# Designing a minibinder against a Paraburkholderia PaaI-like thioesterase

A phenylalanine on a β-strand, with a lysine close by, marked the binding site on the acyl-coenzyme A thioesterase PaaI-like protein of an unclassified Paraburkholderia. The starting design was a 64-residue minibinder that laid two helices across this surface of strands and loops.

Target sequence: MTIDPEHPLMEAIRQHPLHIALGRQSVRAAGGEAWIEARVGELTVNAYGRTHSTFLTTFMDMAAFAASLSLLPASRKASTFDAHYSMMNGSKQGDDVHFYATVIKNSNTLKFVNVTATYTDTLLAQALIVQAVL

Starting binder: LREEIIRILIEGQEEALRRMREADEEDAASGEPYSEAESDRKWLEIIAENRAETREKILEVIAR

All structures and outcomes here were computed, and experiments might show otherwise.

Initially, the binder's first helix ran past the target's M88, Q126 and L128. On the second helix, D40, W43, L44 and I47 gathered around the target's F112, while D40 formed a salt bridge with the target's K105. Each candidate carried substitutions in the binder and was compared with the parent sequence, the best design up to that point.

## R to N at position 2 and Q to L at position 13

For this candidate, predicted affinity stayed about level with the parent's. Both substitutions removed hydrogen bonds from the first helix: R2's to the target's N89, and Q13's to its N114 and A127 backbone. Leucine still lay against the target's Q126 and L128, and new contacts elsewhere may have compensated. The parent was kept.

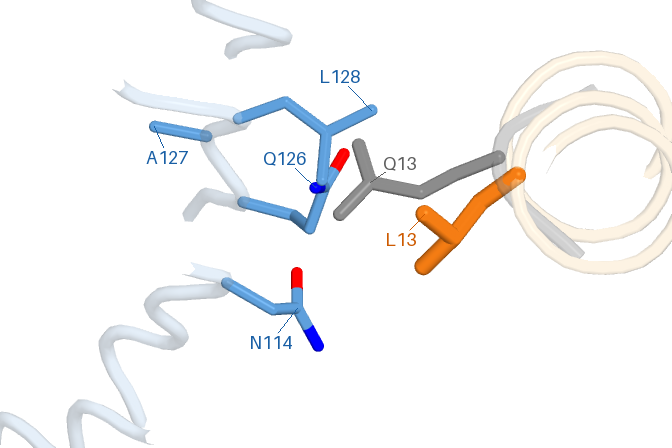
Q to L at position 13 near the target's N114, Q126, A127 and L128, with the old side chain gray, the new orange and target residues blue. Only one of the repeated predictions is pictured each time, with dashes for its possible hydrogen bonds; some don't hold up in repeat predictions, and the text doesn't count them.

## L to P at position 44

The proline candidate's affinity was estimated to be far lower than the parent's, and it was discarded. L44 had rested on the target's F112 and V130, whereas the new design could not be docked reliably. Proline lacks a backbone amide hydrogen and probably distorted the second helix.

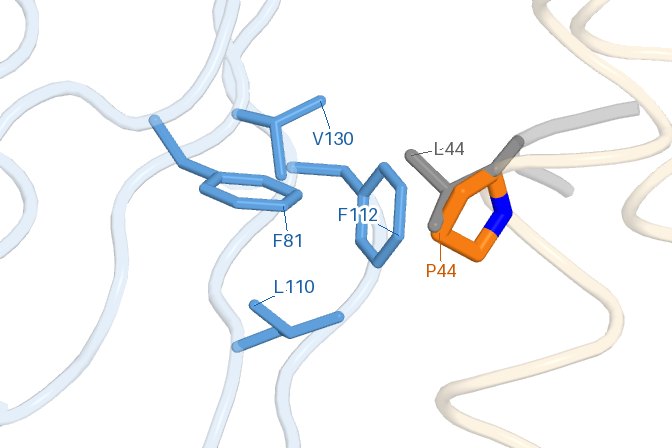
L to P at position 44, with the target's F81, L110, F112 and V130.

## E to H at position 36 and I to T at position 47

The model suggested that these substitutions left affinity far lower than before, with no dependable binding arrangement. In the second helix, E36 had hydrogen-bonded to the side chain and backbone of the target's N108, and I47 had touched its F112. Either loss could have mattered, and neither substitution was kept.

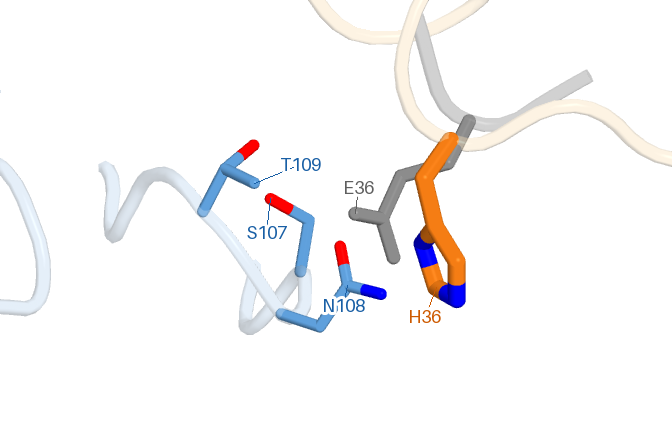
E to H at position 36 beside the target's S107, N108 and T109.

## A to M at position 16

Adding methionine was expected to make little difference to binding. From the first helix it reached the target's L128, which alanine had only grazed. However, the binder's Q13 lost its contacts with the target's A127 and L128, perhaps cancelling the gain. The parent stood.

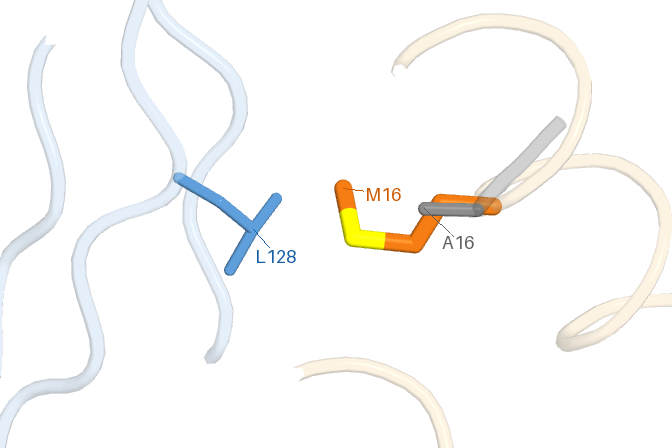
A to M at position 16 next to the target's L128.

## M to F at position 20 and S to N at position 35

For this pair, predicted affinity rose, and the candidate became the parent. M20, in the first helix, had scarcely reached the target's I104 and L128; phenylalanine settled against both. Loop position 35 made no lasting target contact with either residue. Covering hydrophobic side chains with a broad ring was the likelier explanation, although the substitutions were never separated.

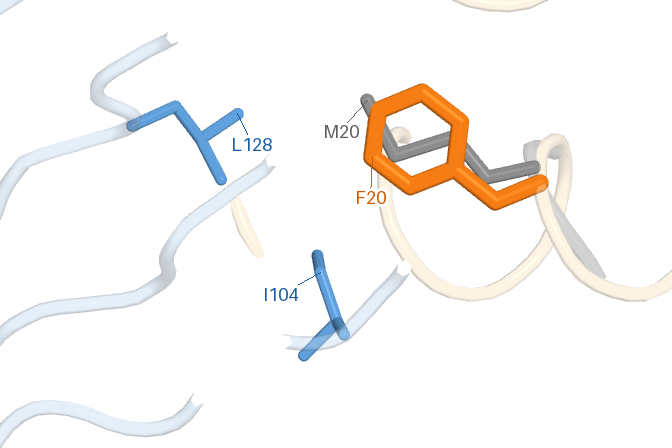
M to F at position 20, with the target's I104 and L128.

## R to Q at position 2, I to V at position 6 and W to V at position 43

This candidate's affinity was estimated to be far below the parent's, and it was dropped. Q2 kept a hydrogen bond to the target's M88 backbone but lost the one to N89, while V6 still touched M88. W43 had spanned the target's I104, K105 and F112; valine no longer reached I104, and the binder's D40 lost contact with F112. Removing the large indole plausibly hollowed out the interface, though all three substitutions could have contributed.

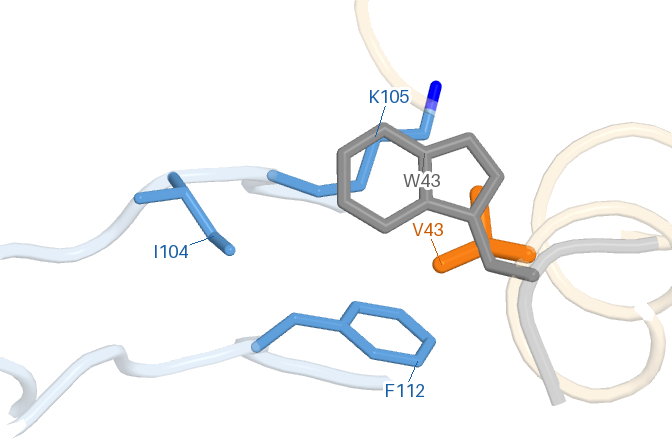
W to V at position 43, with the target's I104, K105 and F112.

## A to M at position 16 and D to Y at position 40

The model suggested that this combination left affinity much lower, and it found no convincing placement. D40 had paired with the target's K105, hydrogen-bonded to S107 and lain against L110 and F112. Because M16 alone had been tolerated in the earlier parent, suspicion fell on tyrosine, which was bulky and lacked the negative charge. The parent was retained.

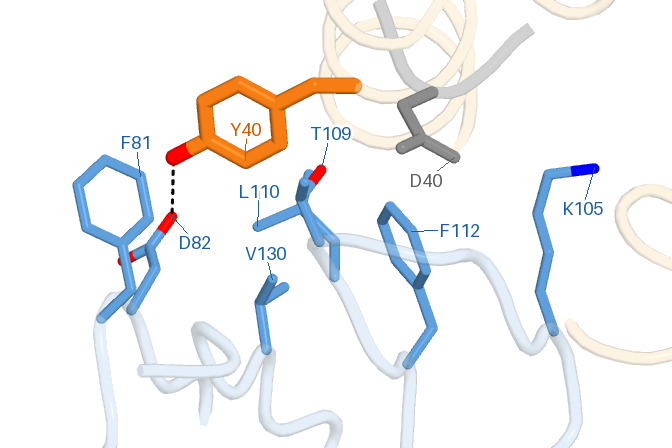
D to Y at position 40 among target residues including K105, L110 and F112.

## R to L at position 2 and E to H at position 36

Adding these substitutions was expected to make binding far weaker, and the candidate was set aside without a reliable model of its complex. Leucine could not reproduce arginine's hydrogen bonds to the target's M88 backbone and N89. Still, R2 had been replaced once at little predicted cost, making H36, seen in both this and an earlier poor candidate, the stronger suspect.

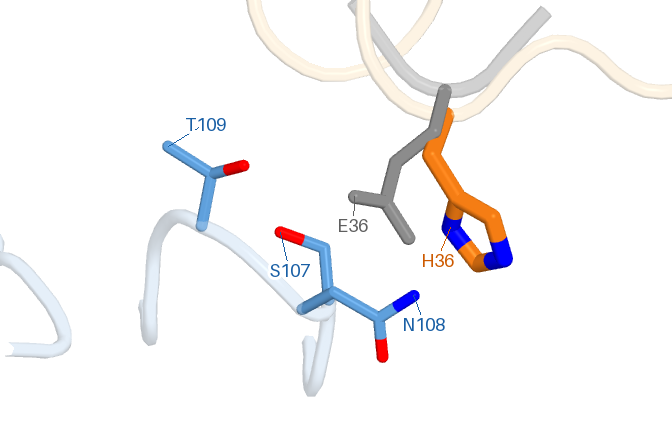
E to H at position 36 near the target's loop residues S107, N108 and T109.

## E to I at position 36

For the isoleucine candidate, predicted affinity fell steeply, so E36 stayed. Glutamate had fitted against the target's S107 and N108 and hydrogen-bonded to N108. Isoleucine merely brushed this loop, and the binder's D40 again lost contact with the target's F112. This lone substitution suggested that a branched hydrocarbon suited the polar loop poorly.

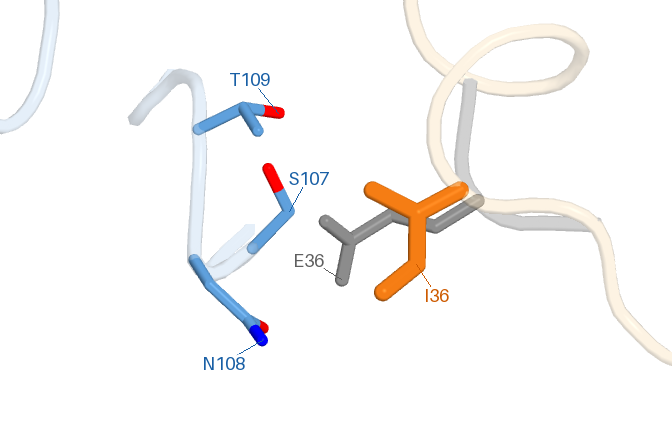
E to I at position 36, with the target's S107, N108 and T109.

## Q to H at position 13

The histidine candidate's affinity was estimated to be higher than the parent's, and it was carried forward. H13 preserved the hydrogen bond to the target's N114 and lay against Q126, A127 and L128, giving up glutamine's bond to the A127 backbone. The binder's I10 also reached the target's M88. The imidazole may have helped by combining a polar group with a flat packing surface.

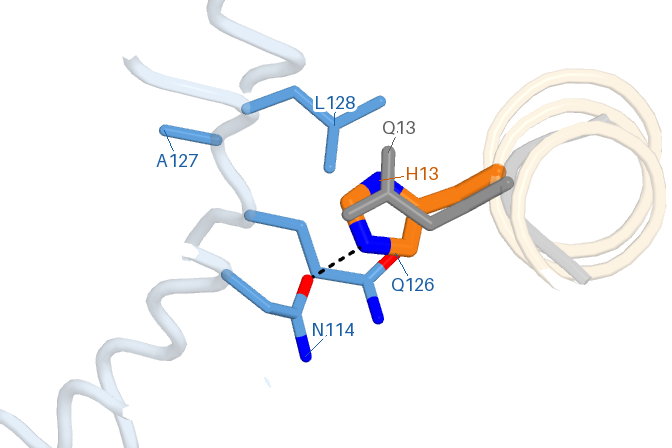
Q to H at position 13, with the target's N114, Q126, A127 and L128.

## I to V at position 6, E to Q at position 36 and R to N at position 51

The model suggested that these substitutions left affinity lower than before, and they were not adopted. V6 still touched the target's M88, Q36 added a hydrogen bond to its N108, and N51, in the second helix, added one to its H84. These contacts did not explain the decline; the lost charges or smaller valine might have.

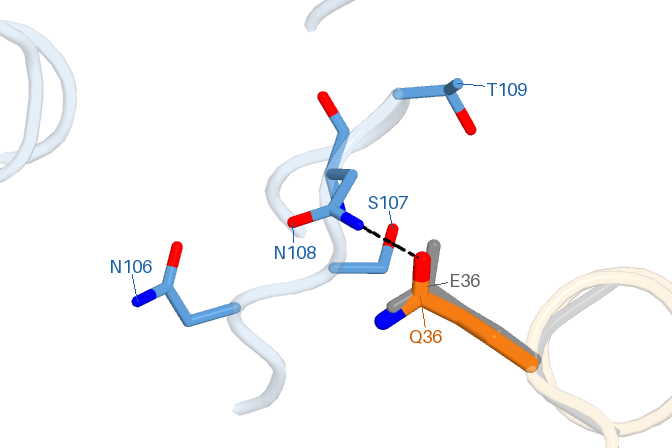
E to Q at position 36 beside the target's N106, S107, N108 and T109.

## L to I at position 44

Adding isoleucine was expected to leave binding much the same, and the parent remained. Leucine had touched the target's F81, F112 and V130, whereas its isomer touched only F112. Hydrophobic contact with that ring apparently sufficed.

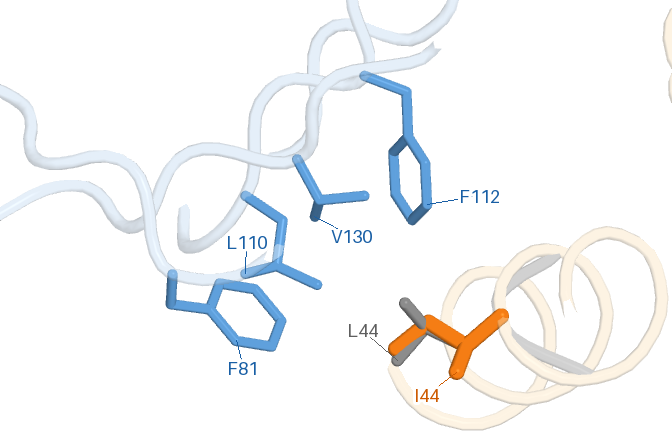
L to I at position 44, with the target's F81, L110, F112 and V130.

## L to A at position 17, E to R at position 36 and L to M at position 44

For this candidate, predicted affinity dropped sharply, and no trustworthy complex emerged. L17, in the first helix, had only skimmed the target, and methionine kept position 44 hydrophobic. Arginine reversed the charge at position 36, near the target's K105, making it a plausible but unproven cause. All three were discarded.

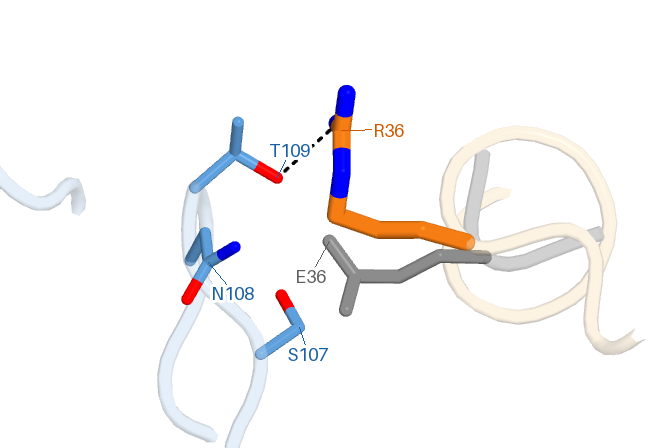
E to R at position 36, with the target's S107, N108 and T109.

## L to V at position 9 and E to D at position 36

This candidate's affinity was estimated to be far lower than the parent's, which was kept. In the first helix, valine largely withdrew from the target's S86, where leucine had rested. Aspartate still hydrogen-bonded to the target's N108, but the binder's D40 slipped off F112. Either shortened side chain could have upset the fit.

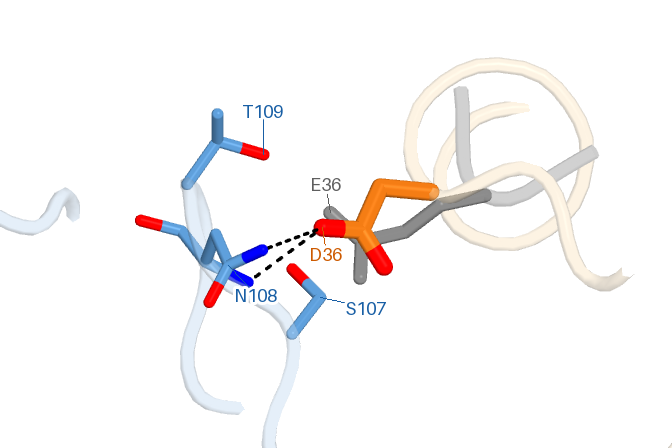
E to D at position 36, with the target's S107, N108 and T109.

## I to L at position 47

The model suggested that leucine left affinity roughly where it was, so the parent stood. It exchanged isoleucine's contacts with the target's H84 and F112 for contact with L128, implying that this position had no strict requirement for either partner.

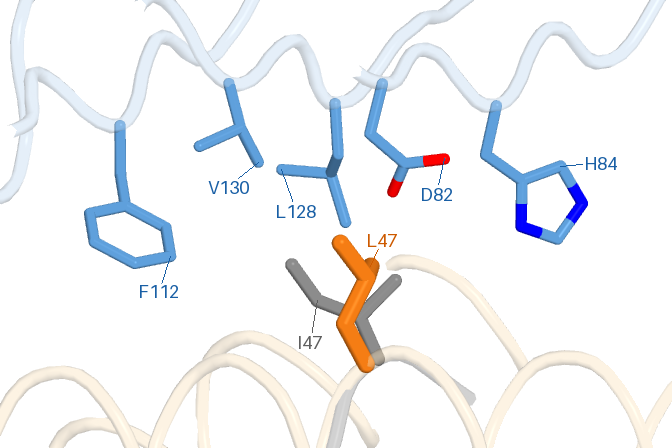
I to L at position 47 among the target's D82, H84, F112, L128 and V130.

## L to Q at position 9, A to M at position 16 and I to A at position 47

Adding these substitutions was expected to make binding tighter, and the candidate became the parent. Q9 kept contact with the target's S86, reached M88 and hydrogen-bonded to the M87 backbone. M16 covered the target's L128 as the binder's H13 left A127 and L128. A47 gave up contact with the target's H84 and F112, while the binder's R51 gained a salt bridge to its D82. The new polar interactions may have outweighed the lost packing, but no single substitution could be credited.

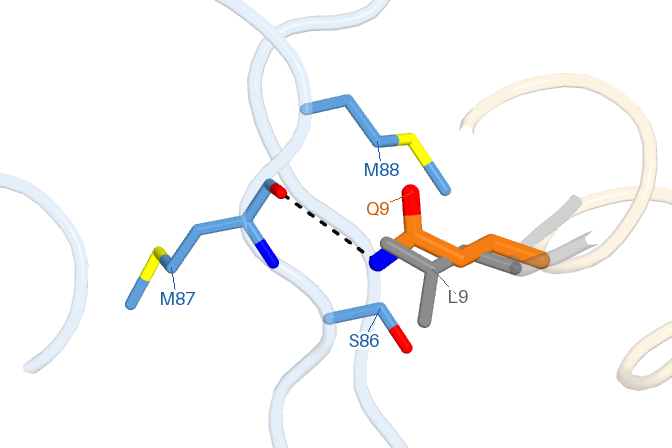
L to Q at position 9, with the target's S86, M87 and M88.

## What the target wanted from a binder

The best design overall carried Q9, H13, M16, F20, N35 and A47. Its interface was modelled with confidence, and its predicted binding was far better than the starting design's.

Final binder: LREEIIRIQIEGHEEMLRRFREADEEDAASGEPYNEAESDRKWLEIAAENRAETREKILEVIAR

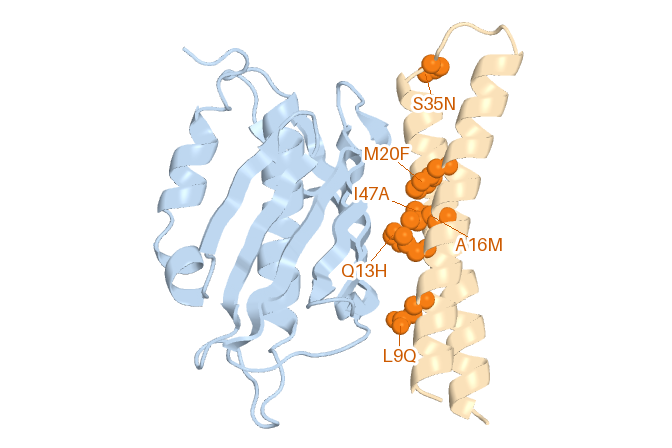
The final complex, with the target pale blue, the binder pale orange and side chains that differ from the start as orange spheres.

On the second helix, the predictions favored glutamate at position 36 against the target's N108 loop, aspartate at 40 beside K105, tryptophan at 43 across I104, K105 and F112, and leucine or isoleucine at 44 on F112. Position 47 was more permissive.

On the first helix, they favored histidine at 13, bonded to the target's N114. Glutamine at 9 by the target's M87 backbone, and hydrophobic methionine at 16 and phenylalanine at 20 over L128, improved predictions only as parts of combinations.

The predictions argued against proline at 44 and isoleucine at 36, and less directly against tyrosine at 40 and valine at 43. Every candidate that replaced E36 was predicted to bind more weakly, even those that kept its hydrogen bonding.